A tryptophan on a strand, flanked by arginines and set beside a stretch of hydrophobic helix surface, marks this site on a DUF374 domain-containing protein from Rhodobacterales. The binder is a helical, 70-residue minibinder. All structures and binding effects here come from computation, and none from experiment.

Target sequence: MPLIASINAILARFSGNAIAFVYHRWSASWSVDKAEISRLEELSSAGEGVILVFWHGKFLPLFALLEGQHAVVFTSDGFRGAVIAQICQRFGHVPSILPPGGQGAAYRHMIRETRHGKTIAFATDGPLGPHRQAKPGAVRMASQLGFLILPVSAESQPARVMEKRWDKRVWPHWGATVTLRTGDPIRIPAGLKGDAVRKWTAIVTQAIDANEHRK

Starting binder: SEEYEKEIIKLLKKYGFNYLTEEELEFIIEIAKKNNFSLEIFEKILKIFGKKPSPDDVDFILLLIMAFGS

Predicted structure:
């Protein structure tokens, strides 16, 4: 009966609204330096499609640092997906629910959803790690769609870091200093297959790491 | 208090959060204490995640405690 489903949907919306509200207030307490957002904005204004790539443990500060960039965020259905959708709406991003049916269906959905000129966000070592090892999906999409890959990261001080988690999740303190870092855009050759995908995925891994260790 | 901490851990286990690291447990307890969070409301929050909560739902628990605390 739809009554039980309706009650769960209401609870997910209410919880998602509450989460999004406090998350936005939390981020508003930060001292933010996002001067490097101009690199993404210049690419977007030029009509470039961009795939933002980052480590999964950085997504909390990055959601807020990228506010208003209309980044497409892919998530599964269910309660977590509904919460992510509310967070996306609050921060000016675009949620997209992946269909069931495995990696092929998910990939085809992602290609359909990402038309000319969009910004896409990938926590490229997710969903399960290993930590700081990019998966090939972003490279495959960039190669097929002609999108640029742009490494992004955040520096957060002070922050709690969950060292025992696979992703070493970063939780900035209230009032923390949070800084956006963007790397150099990477043009992926069209038509990549096999070993070339692995090679370029390794290049992307190195670029994300290099961006995180910048001064 | 020690009794409050034991009840938080008990509720987390009851609702399927058996996989949390010690770091995550300590952080949940810290935020709950800081916000004077009632055990009754904490239990209602845990129920929202259903029978098979995701390991990543810890962030949402923390944010909900902050949203409904003090």
């Amino acid at each position: 009966m739809p009554l039980i489903a309706s009650i769960n949907a209401i609870l997910a919306r209410f919880s998602g609204n509450a989460i999004a509200f406090v998350y936005h207030r939390w981020s508003a307490s930060w001292s933010v330096d996002k001067a490097e957002i101009s690199r993404l904005e210049e690419l977007s204004s030029a009509g470039e499609g961009v795939i933002l790539v980052f480590w999964h443990g950085k997504f909390l500060p990055l959601f807020a640092l990228l506010e208003g960039q209309h980044a497409v965020v892919f998530t599964s259905d269910g309660f977590r997906g509904a919460v992510i959708a509310q967070i996306c709406q609050r921060f000016g991003h675009v949620p997209s629910i992946l269909p069931p049916g495995g990696q092929g269906a998910a990939y085809r959905h992602m290609i359909r959803e990402t038309r000319h000129g969009k910004t896409i966000a990938f926590a490229t070592d997710g969903p399960l790690g290993p930590h700081r090892q990019a998966k090939p999906g972003a490279v495959r999409m960039a190669s097929q769609l002609g999108f640029l890959i742009l490494p992004v990261s955040a520096e957060s001080q002070p922050a709690r870091v969950m060292e025992k988690r696979w992703d070493k999740r970063v939780w900035p303190h209230w009032g923390a200093t949070v800084t956006l870092r963007t790397g150099d855009p990477i043009r992926i050759p069209a038509g990549l297959k096999g070993d070339a995908v692995r090679k370029w995925t390794a290049i992307v891994t190195q670029a994300i790491d290099a961006n995180e260790h910048r001064k | 208090s020690e009794e409050y901490e034991k009840e938080i851990i008990k509720l987390l286990k009851k609702y399927g959060f058996n996989y949390l690291t010690e770091e995550e447990l300590e952080f949940i307890i810290e935020i709950a204490k800081k916000n004077n969070f009632s055990l009754e409301i904490f239990e209602k929050i845990l129920k929202i995640f259903g029978k098979k909560p995701s390991p990543d739902d810890v962030d949402f628990i923390l944010l909900l405690i902050m949203a409904f605390g003090s």

Binder helix 4 lies against that tryptophan, target W171, and the target's helices, while binder helix 2 meets target R160 to R165. Substitutions are always in the binder, and each mutant is compared with its parent, the best design so far.

## Mutant 1: F27W and D59I

In the presence of F27W and D59I, predicted binding appears greatly diminished. W27 keeps the phenylalanine's contacts with target R160, M162 and W171. I59 still touches target W171 and adds packing on target F59 and L60, but gives up the aspartate's salt bridge to target R169. The lost charge pair is a plausible cause, though the bulkier W27 may contribute.

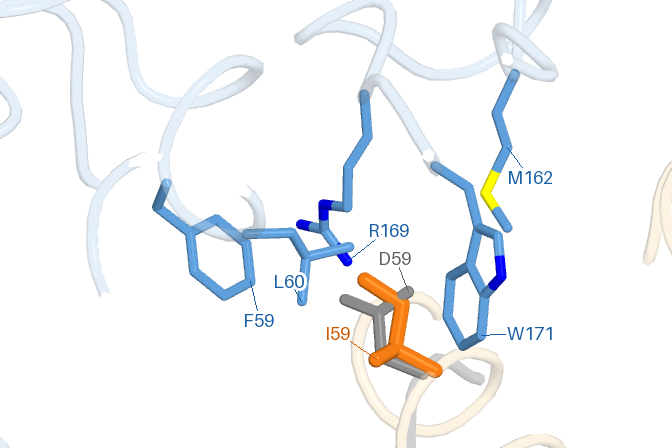
D59I beside target F59, L60, R169 and W171, with the old side chain gray, the new one orange and the target's residues blue. Only one of the repeated predictions is pictured each time, with dashes for its possible hydrogen bonds; the text follows the consensus of the predictions, so the two can differ.

## Mutant 2: F49V and L63D

The F49V/L63D variant versus the parent: the variant is predicted to bind far more weakly. It has no reliable pose, so its contacts are unknown. In the parent, loop residue F49 rests on target F79, and L63 sits among target I19, V22, Y23, W26 and W171. Burying a carboxylate in that hydrophobic pocket is likely to be costly.

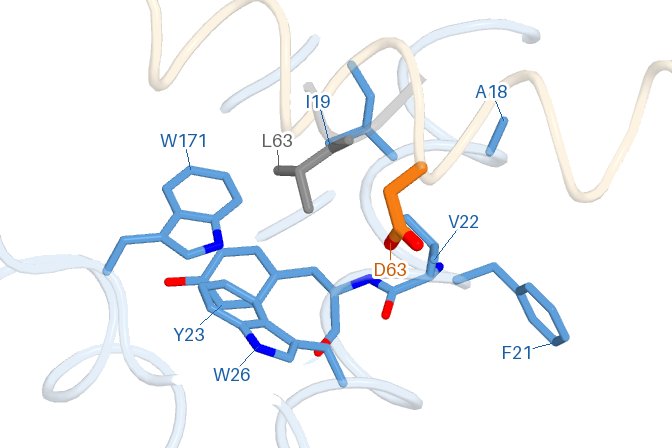
L63D, laid onto the parent's pose, among target I19, V22, Y23, W26 and W171.

## Mutant 3: D59Q and L64K

If the binder carries D59Q and L64K, it is expected to bind much less strongly. Again the complex cannot be modelled with confidence. Glutamine lacks the charge that pairs D59 with target R169, and lysine puts a charge where L64 packs on target S15 and I19. Either could be responsible.

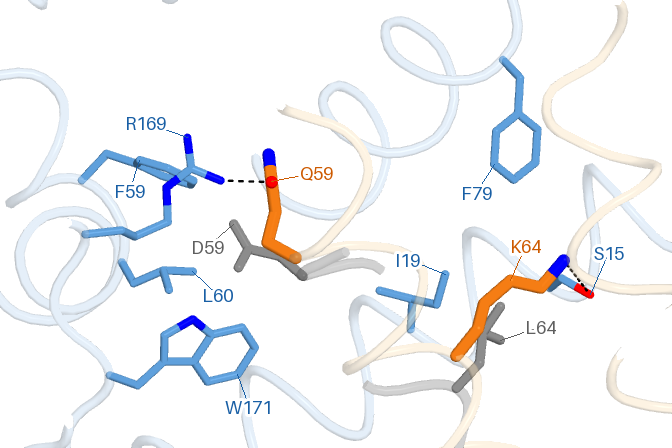
D59Q and L64K with target S15, I19, R169 and W171.

## Mutant 4: L64V and F68D

Predicted effect of L64V with F68D: strongly affinity-reducing. The shorter V64 keeps target I19 but no longer reaches S15, and D68 loses the phenylalanine's contact with target A18. Both substitutions remove hydrophobic surface from the end of helix 4, which probably weakens its seat on the target helix.

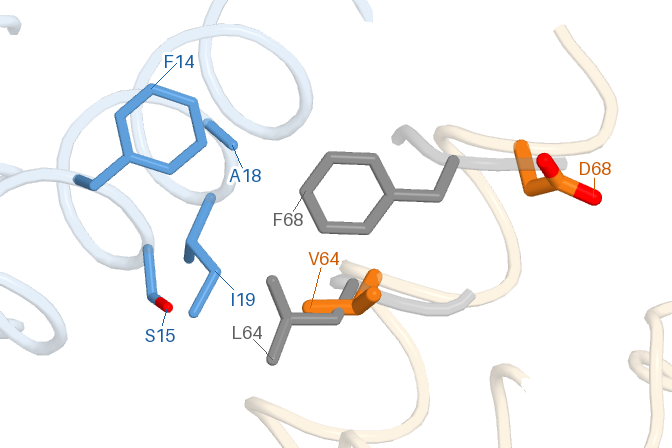
L64V and F68D facing target S15, A18 and I19.

## Mutant 5: E23D and F37V

The E23D/F37V variant probably binds more strongly, according to the prediction, and becomes the parent. D23 keeps the glutamate's hydrogen bonds to the backbone of target E163 and K164, though it stops packing on E163. Binder E22 gains a salt bridge to target K164, while binder D56 loses one to target R169. Loop position 37 has no lasting target contact before or after, and the contacts do not clearly explain the gain.

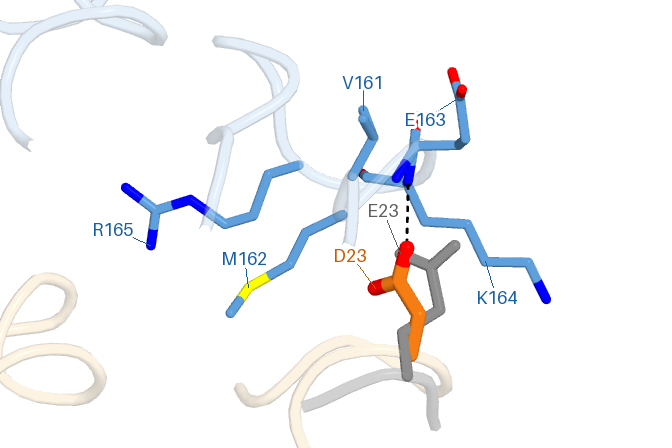
E23D beside target M162, E163 and K164.

## Mutant 6: D23K and E24L

With D23K and E24L, the modelled hold on the target loosens sharply. K23 loses the backbone hydrogen bonds and only grazes target R160. L24 trades the salt bridge to target R165 for packing on target M162, and binder E22 loses its bridge to target K164. Lysine cannot accept hydrogen bonds as a carboxylate does, and the lost negative charge probably suits this basic loop poorly.

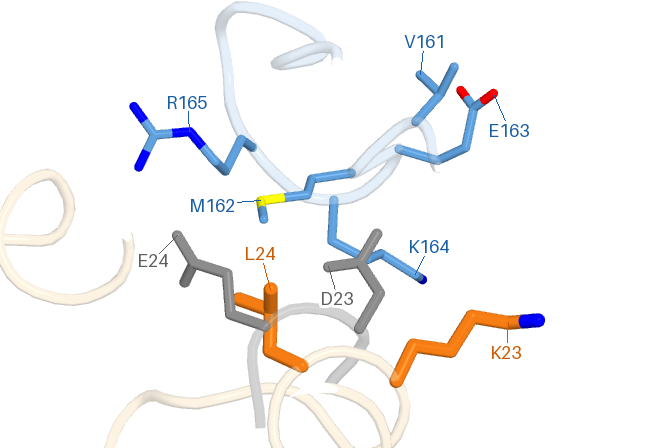
D23K and E24L beside target M162 through R165.

## Mutant 7: G50P and L63F

In the presence of G50P and L63F, computed binding appears enhanced, and both are carried into the new parent. Loop residue P50 packs on target F79, where glycine made no steady contact, and may also stiffen the loop. F63 retains target I19, Y23, W26 and W171 and exchanges V22 for L60. A ring plausibly fills this aromatic pocket well, but the credit cannot be divided between the substitutions.

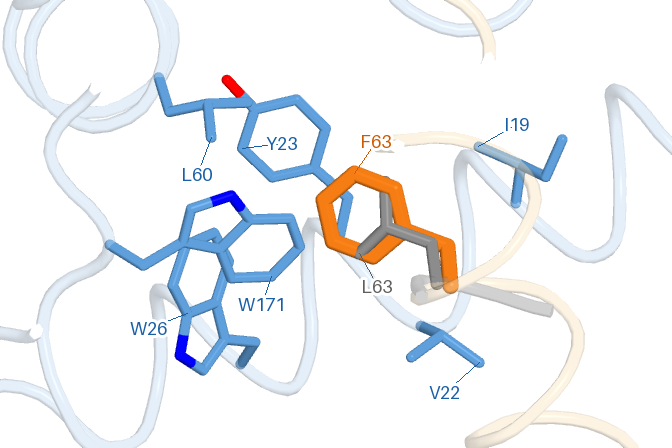
L63F among target I19, V22, Y23, W26, L60 and W171.

## Mutant 8: E7K and D23E

The E7K/D23E variant versus the parent: they are predicted to bind about the same, so the parent stays. Position 7, in helix 1, stays off the interface. E23 makes the same hydrogen bonds as D23 to the backbone of target E163 and K164, and regains packing on E163. Either acid seems to serve, which cautions against crediting E23D alone for the gain in mutant 5.

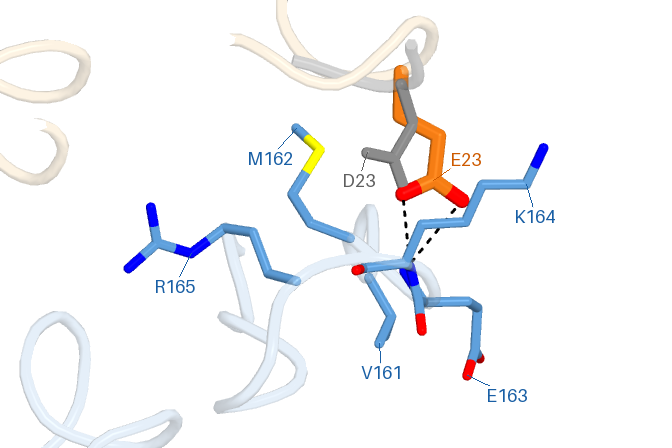
D23E beside target M162, E163 and K164.

## Mutant 9: E24N and E26A

If the binder is given E24N and E26A, it is expected to bind less strongly. N24 replaces the salt bridge and packing on target R165 with a hydrogen bond. Binder position 26 makes no steady contact in either form. The pair removes negative charge near a basic surface, but its role is uncertain, since binder I48 also loses contact with target S15.

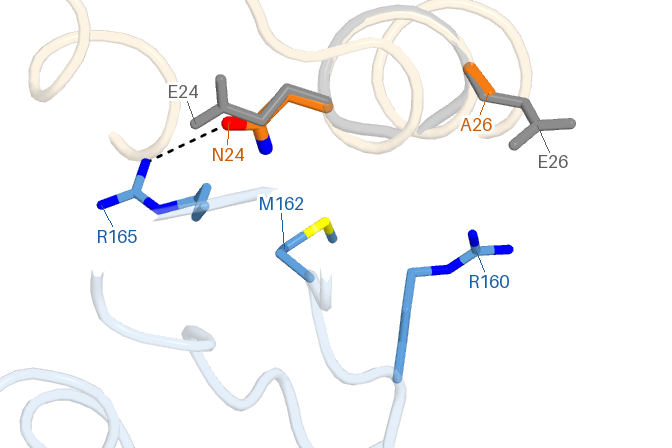
E24N and E26A with target R160, M162 and R165.

## Mutant 10: F49V and F68L

Predicted effect of F49V with F68L: affinity-reducing. V49 only brushes target F79, on which the phenylalanine packed. F68 is already marginal against target A18 in this parent, and L68 has no stable contact. Binder D56 also loses its backbone hydrogen bond to target R80 and its salt bridge to target R165. Valine is probably too small at 49, consistent with mutant 2, though neither tests it alone.

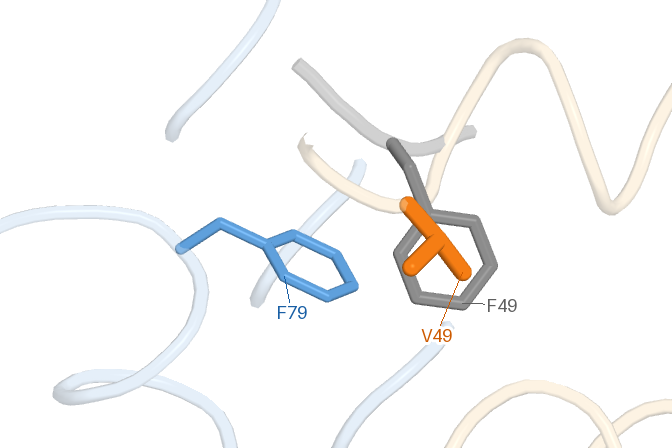
F49V beside target F79.

## Mutant 11: D59L and M66L

The D59L/M66L variant probably binds less strongly, by the same computation. In this parent, D59 packs on target L60 and W171, bridges to R169 and hydrogen-bonds to W171. L59 keeps the packing and adds target F59, but loses the polar interactions. L66 retains target V22 without methionine's reach to W171 and W174. Extra hydrophobic contact at 59 apparently fails to offset these losses.

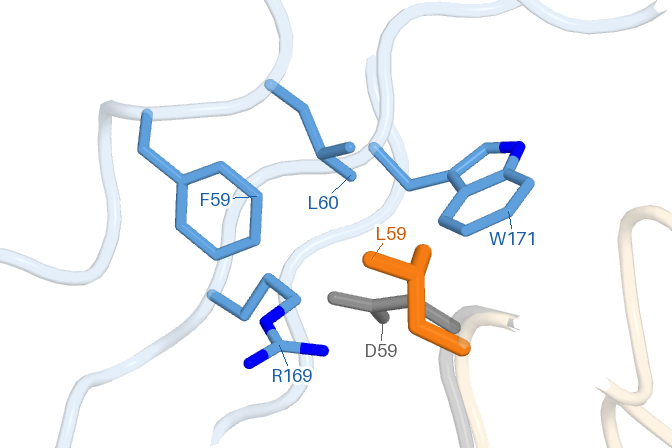
D59L among target F59, L60, R169 and W171.

## Mutant 12: I48V and F63M

With I48V and F63M, the predicted hold on the target is essentially unchanged, and the parent is kept. V48, in helix 3, packs on target S15 and F79 as isoleucine does. M63 keeps target I19, Y23, W26 and W171, losing only L60, while binder F68 regains packing on target A18. The pocket appears to accept a long, flexible hydrophobic side chain in place of a ring.

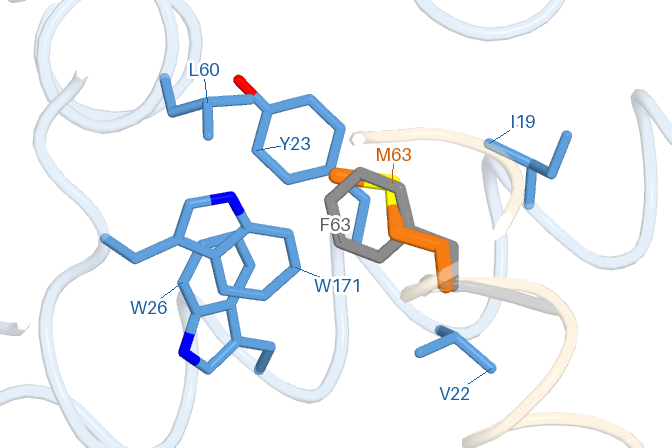
F63M among target I19, Y23, W26, L60 and W171.

## Mutant 13: P50F and A67P

In the presence of P50F and A67P, modelled binding appears severely diminished. Despite its size, F50 loses the proline's contact with target F79. P67 packs on target V22, which alanine only skimmed, but proline lacks a backbone NH and may distort helix 4. In keeping with that, binder L64 loses contact with target S15, as does binder I48.

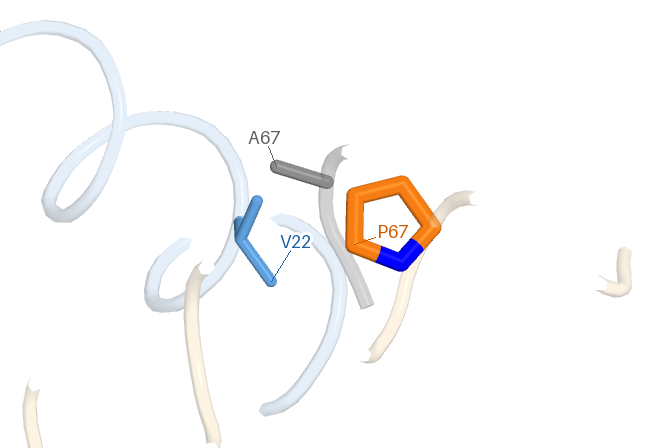
A67P beside target V22, with the old binder laid onto the new pose.

## Mutant 14: D59I and F63I

The D59I/F63I variant versus the parent: the variant is predicted to bind more weakly. I59 packs on target F59 and R169, but loses the salt bridge and its contacts with target L60 and W171. I63 touches target I19, V22 and Y23 without reaching W26, L60 or W171. Both positions thus let go of the central tryptophan, a likely reason for the decline.

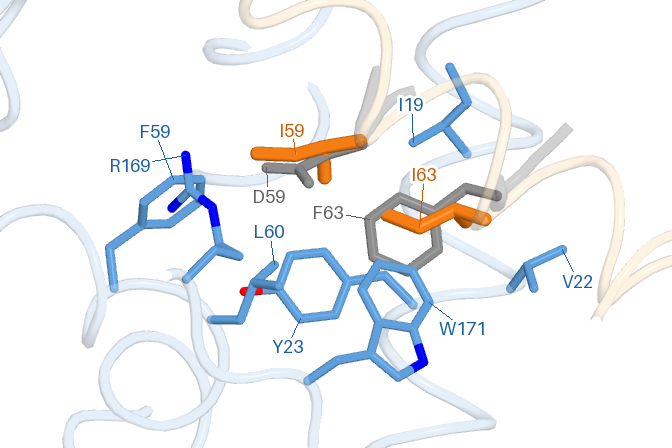
F63I and D59I with target I19, V22, Y23, F59, R169 and W171.

## Mutant 15: E24A and D56L

If the binder takes E24A and D56L, it is expected to bind about as strongly, and the parent stands. A24 loses the salt bridge to target R165 and just grazes M162. L56 packs on target I84, giving up the aspartate's bridges to R165 and R169 and its backbone hydrogen bond to R80, but also escaping the like charge of target D167. Binder P50 and S54 now pack on target R80, and binder K52 makes a backbone hydrogen bond with it. These gains may compensate, so the E24 bridge alone is a doubtful explanation for mutants 6 and 9.

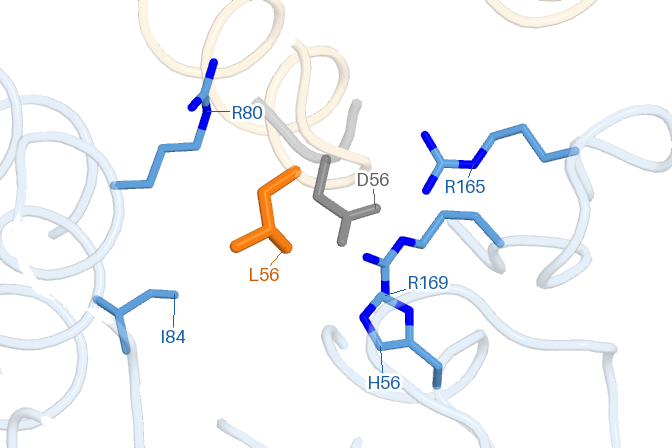
D56L among target R80, I84, R165 and R169.

## The resulting design

The best design overall is mutant 7, carrying E23D, F37V, G50P and L63F. It is predicted to bind better than the starting binder, with a confidently modelled interface.

Final binder: SEEYEKEIIKLLKKYGFNYLTEDELEFIIEIAKKNNVSLEIFEKILKIFPKKPSPDDVDFILFLIMAFGS

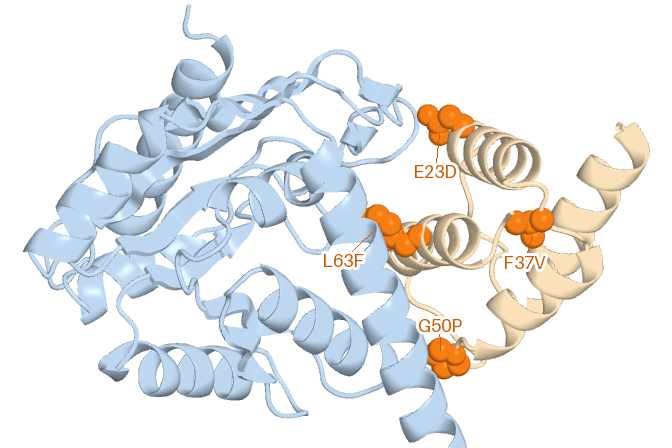
The final complex, with the target pale blue, the binder pale orange and the side chains that differ from the start as orange spheres.

## What the target wants

The predictions favor a hydrophobic face on binder helix 4, although every substitution was tested as part of a pair. Binder position 63 does best with a large nonpolar side chain that reaches target W26 and W171, such as phenylalanine or methionine. Around it, the favored designs keep binder L64 on target S15 and I19, and binder M66 on target V22, W171 and W174. Binder F60, never varied, covers target I19, V83 and I84, and binder F27 rests on target M162 and W171. Target F79 is best met by binder F49 and P50, with isoleucine or valine at 48.

Among polar contacts, the predictions favor aspartate at binder 59, facing target R169 and W171, and either acid at binder 23, facing the backbone of target E163 and K164. The salt bridges from binder 24 and 56 appear replaceable when other contacts form.

They disfavor charge at binder 63 or 64, lysine at 23, uncharged replacements at 59, valine at 49 or 64, and proline at 67 in helix 4.